# Side-chain replacements in a nanobody directed at ribosomal protein eL31

A protein surface that mixes exposed tryptophans with charged side chains poses two problems at once: a binder must cover the aromatic rings, and it must compensate nearby charges for any water it displaces. Such a site was the target here, on the large ribosomal subunit protein eL31 from Euryarchaeota.

Target sequence: MVEEENIYIIPLRKTVLKIPKWERSKAAMKEIRRFIARHNHTEEDKVFLSRSINQKIWEKGAERPPSAIRVRTIRSEDGEVDAELVAD

Starting nanobody: EVQLVESGGGLVQAGGSLRLSCAASGFTISDAIMTWYRQAPGKEREWVAAILDDGRINYADSVKGRFTISRDNSKNTVYLQMNSLKPEDTAVYYCNVFKSYPTREPYEYWGQGTQVTVSS

Computed backbone of the complex, before any changes:
Amino acid sequence: MVEEENIYIIPLRKTVLKIPKWERSKAAMKEIRRFIARHNHTEEDKVFLSRSINQKIWEKGAERPPSAIRVRTIRSEDGEVDAELVAD
Amino acid sequence: EVQLVESGGGLVQAGGSLRLSCAASGFTISDAIMTWYRQAPGKEREWVAAILDDGRINYADSVKGRFTISRDNSKNTVYLQMNSLKPEDTAVYYCNVFKSYPTREPYEYWGQGTQVTVSS
Repeated sequence: MVEEENIYIIPLRKTVLKIPKWERSKAAMKEIRRFIARHNHTEEDKVFLSRSINQKIWEKGAERPPSAIRVRTIRSEDGEVDAELVAD
Repeated sequence: EVQLVESGGGLVQAGGSLRLSCAASGFTISDAIMTWYRQAPGKEREWVAAILDDGRINYADSVKGRFTISRDNSKNTVYLQMNSLKPEDTAVYYCNVFKSYPTREPYEYWGQGTQVTVSS
């Protein structure tokens, strides 16, 4: 069993600024999943986001996600990726 | 099958109160983010309140102090208690579920909406 660990800083500001305010936290979650899948050469449906990521994105409601988020990923050889928040 | 059914809307005088309900089926409400939105005619949809899976609650500034979101997990139902209603609160109110973790298949569903009309 081979696992690969990476840390990413995922920029969110540009992505969410294109989006109506009421959708911004949802868009941030979608971008995080998309970013991780792209950078791990895997499909979005193989990415598991943790509760800590969700809590961080939604802590100020639906309209004010952070401008960036730091995450740690662990990729298994079958392409599954688990992601969790890295507290700064 | 995920379904969200809103109820409790109606016509009320300014200063009055209403309680909206969102009965959920096909998922457990404490596993997802449950949100109230509203949309007045000719206006952009607006976020009102959210209750996260862990029970944390957030409100839009325009309703803070007047509206209260809550849930009853035994009935799989989310509520929005709306007090001190103003004509500006007139809108169709929508219940929404959003789940993007830990699932491999994120989902979002909307209810049909319930009309709230606040007369001056």

All structures and binding effects were computed, and only experiments could confirm them. Residues were numbered sequentially along each chain, not by an antibody scheme. Each step applied replacements to the parent sequence, the best nanobody up to that point.

1. D54N changed a CDR2 aspartate hydrogen-bonded to target Q55, and S100P a CDR3 serine contacting target M29 and R33. The calculation favored the pair, which was carried forward. The asparagine lay against target Q55 and the proline against target N54. Proline may have helped by stiffening the loop, although its effect was not isolated.

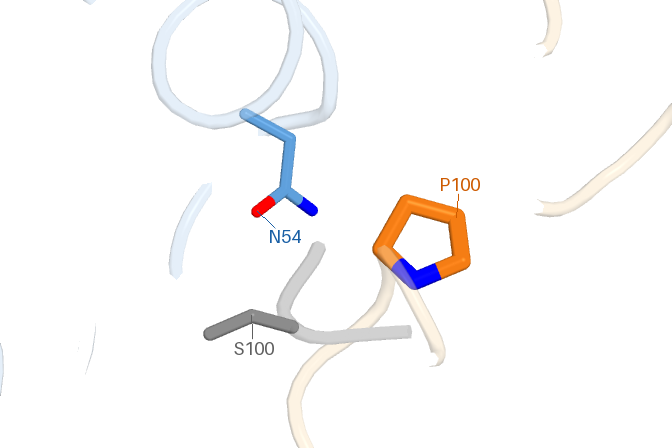
S100P near target N54, with the old binder laid onto the new pose (old side chain gray, new orange, target blue). In every panel, a dashed line is a polar contact in that particular model; some don't hold up in repeat predictions, and the text doesn't count them.

2. P102G replaced a CDR3 proline resting on target F48, while E108D shortened the acid paired with target K26. The result was a predicted gain, and both entered the parent sequence. The glycine formed a backbone-to-backbone hydrogen bond with target L49, and the aspartate kept the salt bridge. Unlike proline, glycine has an amide hydrogen to donate, which may explain the new bond.

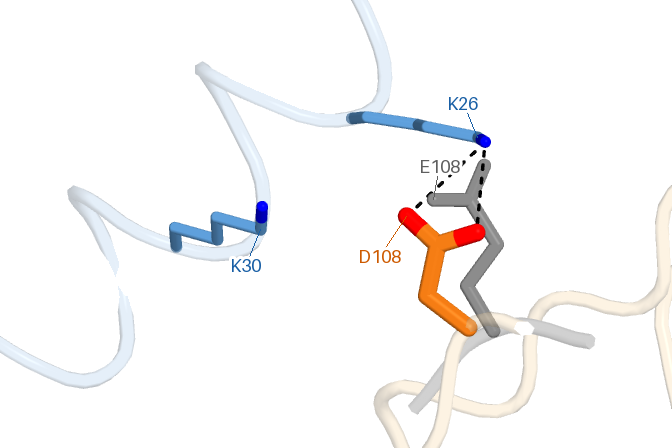
E108D beside target K26 and K30.

3. D53G removed the CDR2 carboxylate paired with target R51, and Y101R replaced a CDR3 ring lying against target L49, R51 and N54. The variant was strongly disfavored by the calculation. No reliable pose emerged, perhaps because an acid was lost and a cation added near the target arginine.

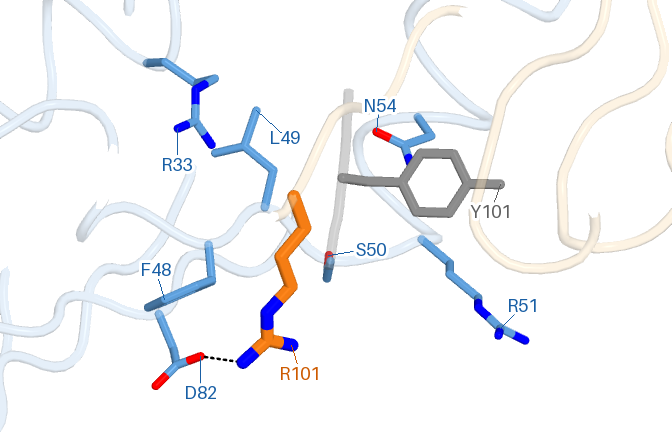
Y101R among target R33, L49, R51 and N54.

4. D53G again removed the partner of target R51, now alongside P106G, whose proline had touched target R33. A large predicted loss followed. The complex could not be modelled with confidence; a missing ion pair and a looser CDR3 were both plausible causes.

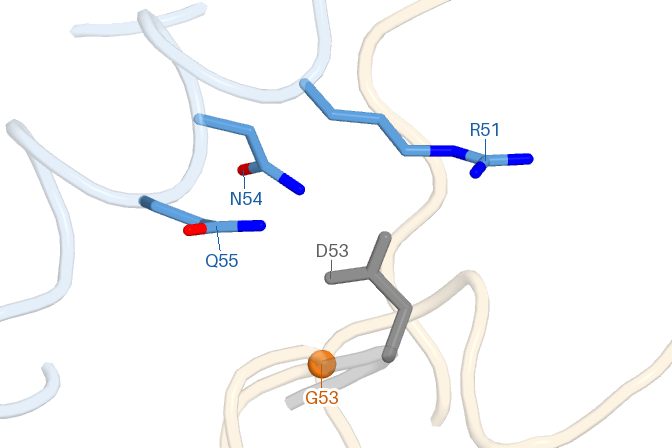
D53G near target R51, N54 and Q55.

5. N58H altered a CDR2 asparagine that bonded to the backbone of target E59 and touched target K60 and G61, while Y101K replaced the ring beside target R51. Together they were predicted to weaken binding greatly. The pose was uncertain, but lysine may have been repelled by that arginine.

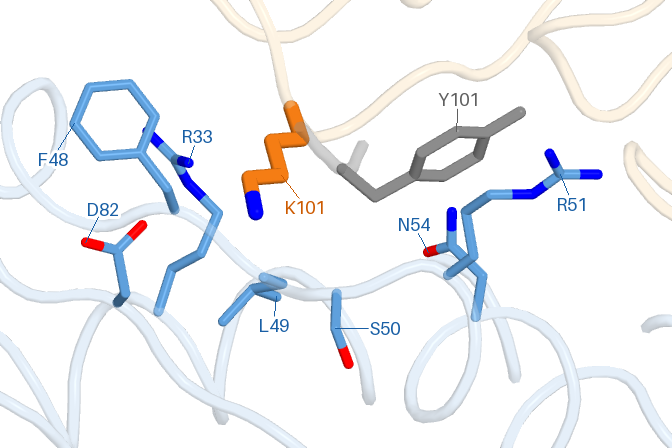
Y101K among target R33, L49, R51 and N54.

6. D53T and Y101M replaced both the acid and the ring that met target R51. The pair underperformed markedly in silico. Threonine touched that arginine and hydrogen-bonded to target Q55, while methionine reached only target L49. These neutral contacts apparently could not substitute for a salt bridge and a broad aromatic face.

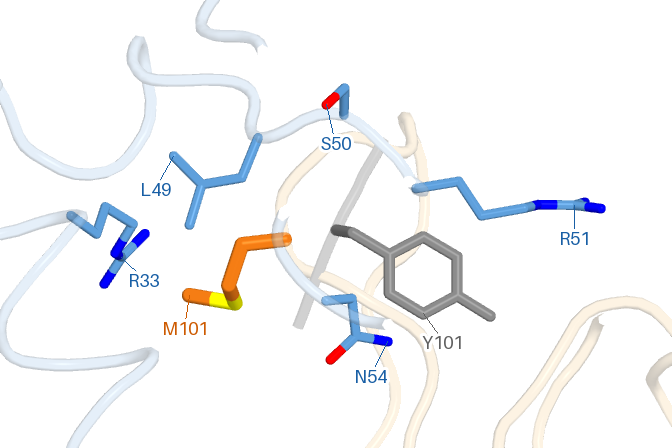
Y101M beside target L49, R51 and N54.

7. I33F enlarged a CDR1 residue touching target N54 and W58, and Y101F removed the hydroxyl from the ring near target R51. Predicted binding was essentially unchanged, and the parent sequence was retained. Binder F33 touched only target W58, whereas binder F101 kept the tyrosine's partners, suggesting that the hydroxyl was dispensable.

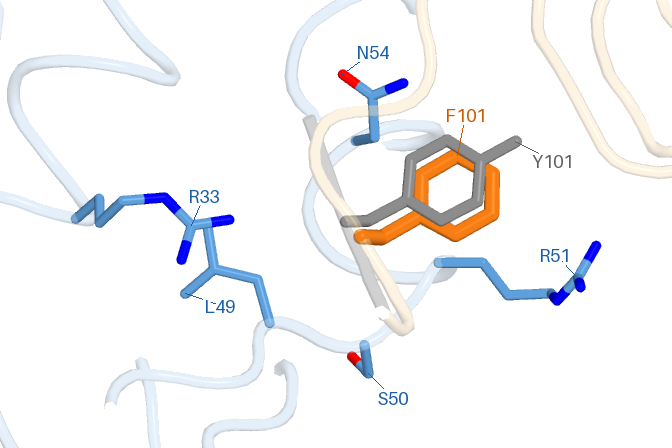
Y101F beside target L49, R51 and N54.

8. I33W replaced the isoleucine against target N54 and W58, and N96L the CDR3 amide hydrogen-bonded to target K26. This combination was computed to be highly unfavorable. It yielded no dependable structure, though crowding by the indole or loss of the lysine's polar partner could have contributed.

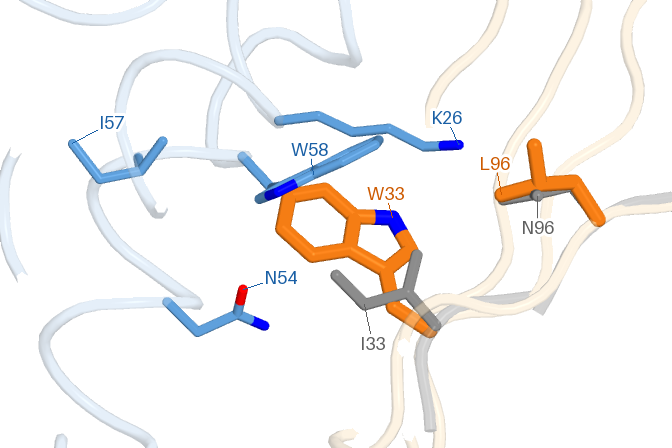
I33W and N96L, laid onto the earlier pose, near target K26, N54 and W58.

9. I33A trimmed the side chain on target W58, while N58K replaced the asparagine along the target's E59–G61 loop. The predicted loss was large. No convincing placement was found, possibly because alanine covered too little of the indole or lysine suited the loop poorly.

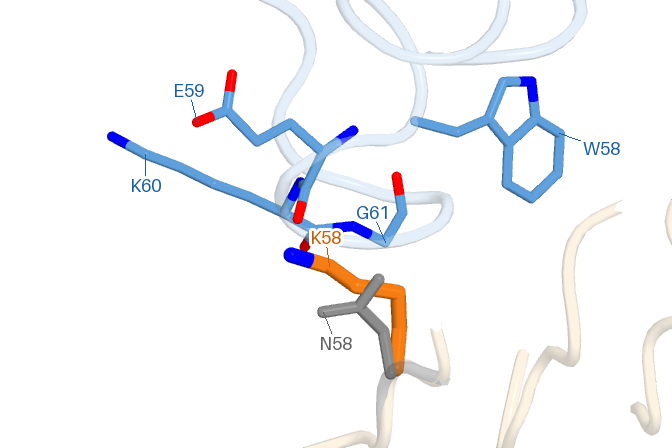
N58K, laid onto the earlier pose, beside target W58, E59, K60 and G61.

10. D53V and Y101R changed the carboxylate and ring flanking target R51. The calculation strongly disfavored them. Contacts could not be assigned, but as in step 3, a more positive surface facing arginine was a likely liability.

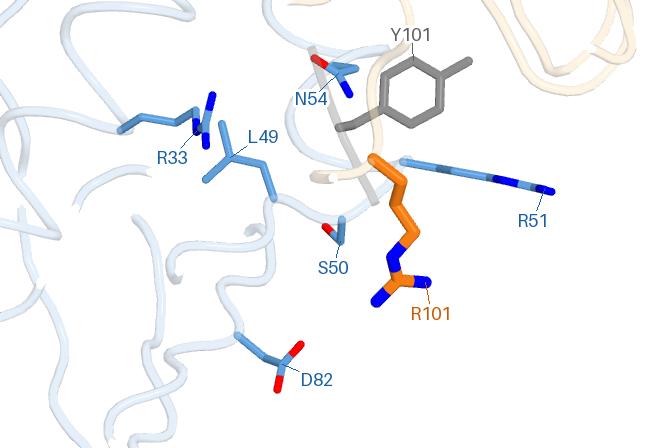
Y101R near target R33, R51, N54 and D82.

11. L52W enlarged a CDR2 leucine on target W58, and N58G removed the side chain bonded to the backbone of target E59. The variant underperformed in silico. Tryptophan still met target W58, but glycine made no lasting contact, and binder W47 lost target G61 and E63. A looser hold on that loop may have been responsible.

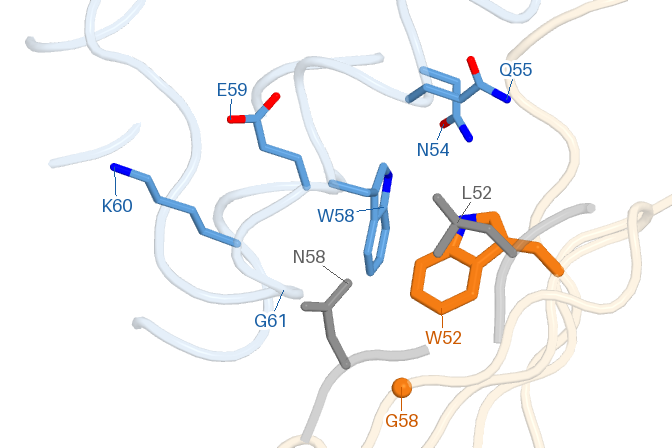
N58G and L52W near target W58, E59, K60 and G61.

12. N96L replaced the amide bonded to target K26, and Y101F modified the ring against target L49, R51 and N54. The pair was predicted to weaken binding. Leucine found no steady partner, phenylalanine touched only target R51, and binder D108 lost packing against target K26. Leucine's inability to accept a hydrogen bond offered one explanation.

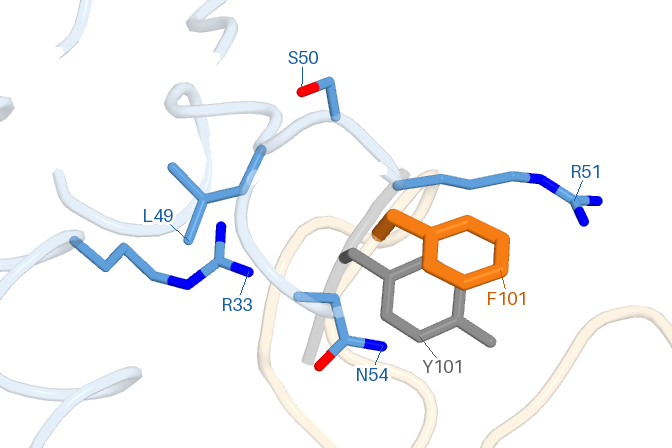
Y101F with target L49, S50, R51 and N54.

13. I33W added bulk where isoleucine met target N54 and W58, while N54D restored the binder's original acid beside target Q55. The outcome was a large predicted loss. Tryptophan spread onto target Q55, to which aspartate also hydrogen-bonded, but binder A50 lost target W58 and binder R56 lost its bond to target E59. The indole may have displaced its neighbours.

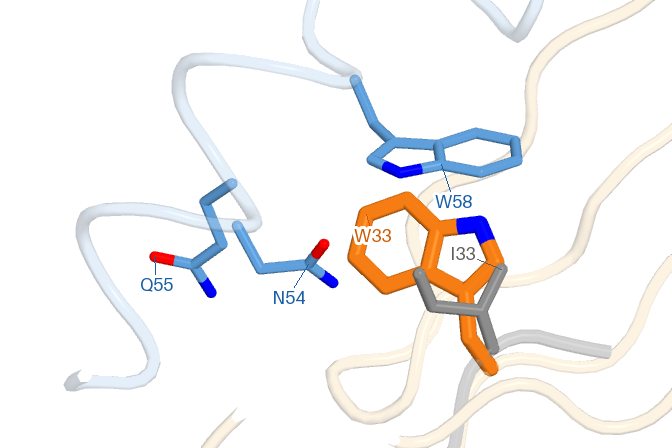
I33W against target N54, Q55 and W58.

14. Y101H changed the ring beside target R51, and D108T removed the charge paired with target K26. The variant was computed to be very unfavorable. Its pose remained unresolved; the smaller, more polar ring or the missing salt bridge could have mattered.

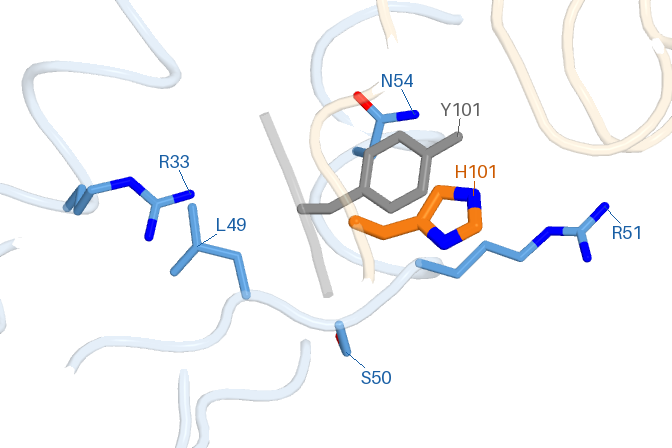
Y101H near target L49, R51 and N54.

15. D53T and Y101P replaced the salt-bridging and aromatic partners of target R51. They underperformed severely in silico. No trustworthy complex was obtained, perhaps because neither new residue offered the arginine an opposite charge or a flat face.

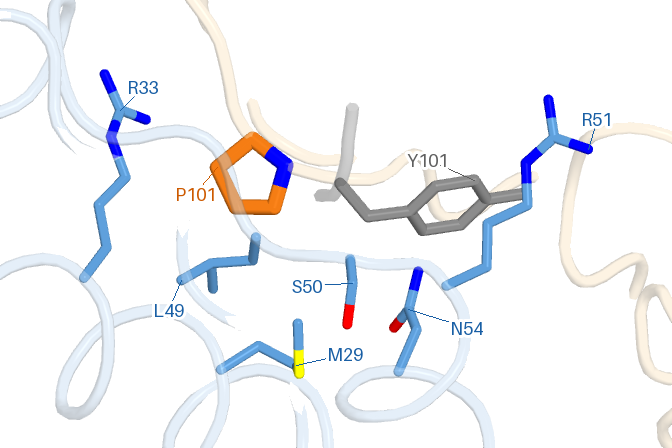
Y101P among target M29, R33, L49, R51 and N54.

16. L52W enlarged the leucine on target W58, and N96S shortened the hydrogen-bonding partner of target K26. Binding was predicted to weaken sharply. Tryptophan also reached target Q55 and E59, but binder I33, A50 and N54 each lost packing, and serine only grazed the lysine. Excess bulk at one position and insufficient reach at the other were plausible causes.

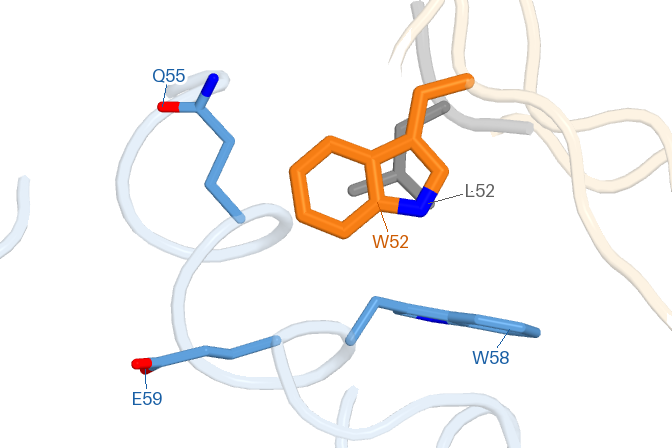
L52W beside target Q55, W58 and E59.

17. D31N neutralized a CDR1 aspartate that scarcely reached target R51, and Y101F modified the ring on target L49, R51 and N54. The calculation strongly favored the pair, and both were kept. Asparagine remained peripheral, phenylalanine touched target R51 and N54, and binder R104 gained contacts with target K46 and E80. These modest shifts did not explain so large a gain. Y101F had brought no improvement with other partners in steps 7 and 12, suggesting a role for D31N or the combination, but neither replacement was tested alone.

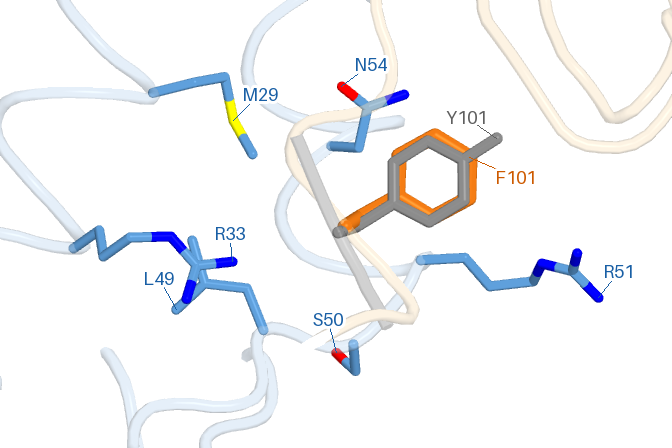
Y101F among target M29, R33, L49, R51 and N54.

The best design came from step 17 and far outperformed the starting nanobody in silico, with a confidently modelled interface. It carried D31N, D54N, S100P, Y101F, P102G and E108D.

Final sequence: EVQLVESGGGLVQAGGSLRLSCAASGFTISNAIMTWYRQAPGKEREWVAAILDNGRINYADSVKGRFTISRDNSKNTVYLQMNSLKPEDTAVYYCNVFKPFGTREPYDYWGQGTQVTVSS

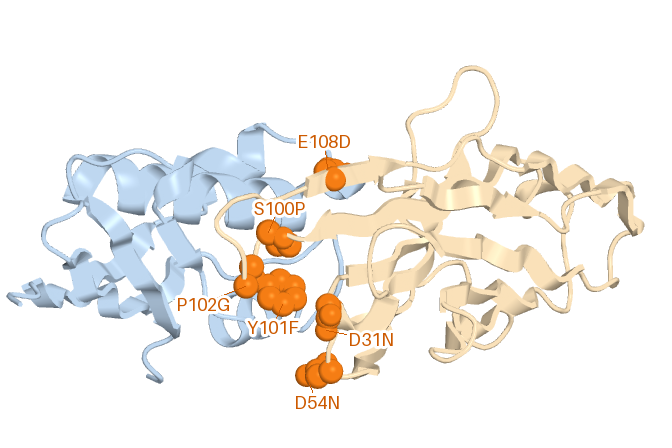
The final complex, with the target pale blue, the binder pale orange and side chains differing from the start as orange spheres.

Overall, the predictions favored a binder that covered both target tryptophans: framework Y37, W47 and W110 surrounded target W22, while binder I33, A50, L52 and F98 covered target W58. Around this core, they favored aspartate at binder position 53 and phenylalanine or tyrosine at 101 for target R51, asparagine at 96 and an acid at 108 for target K26, and asparagine at 58 along the target's K60–G61 loop. Binder G102 supplied a backbone bond to target L49, and binder R104 paired with target E80 and D82.

Disfavored variants carried tryptophan at binder position 33 or 52, alanine at 33, or a cation, methionine, histidine or proline at 101, or had lost D53, N58, N96 or the acid at 108. Because replacements always came in pairs, these individual preferences remained inferences. Together they pointed toward moderate hydrophobic bulk around target W58 and intact polar partners for the target's basic residues.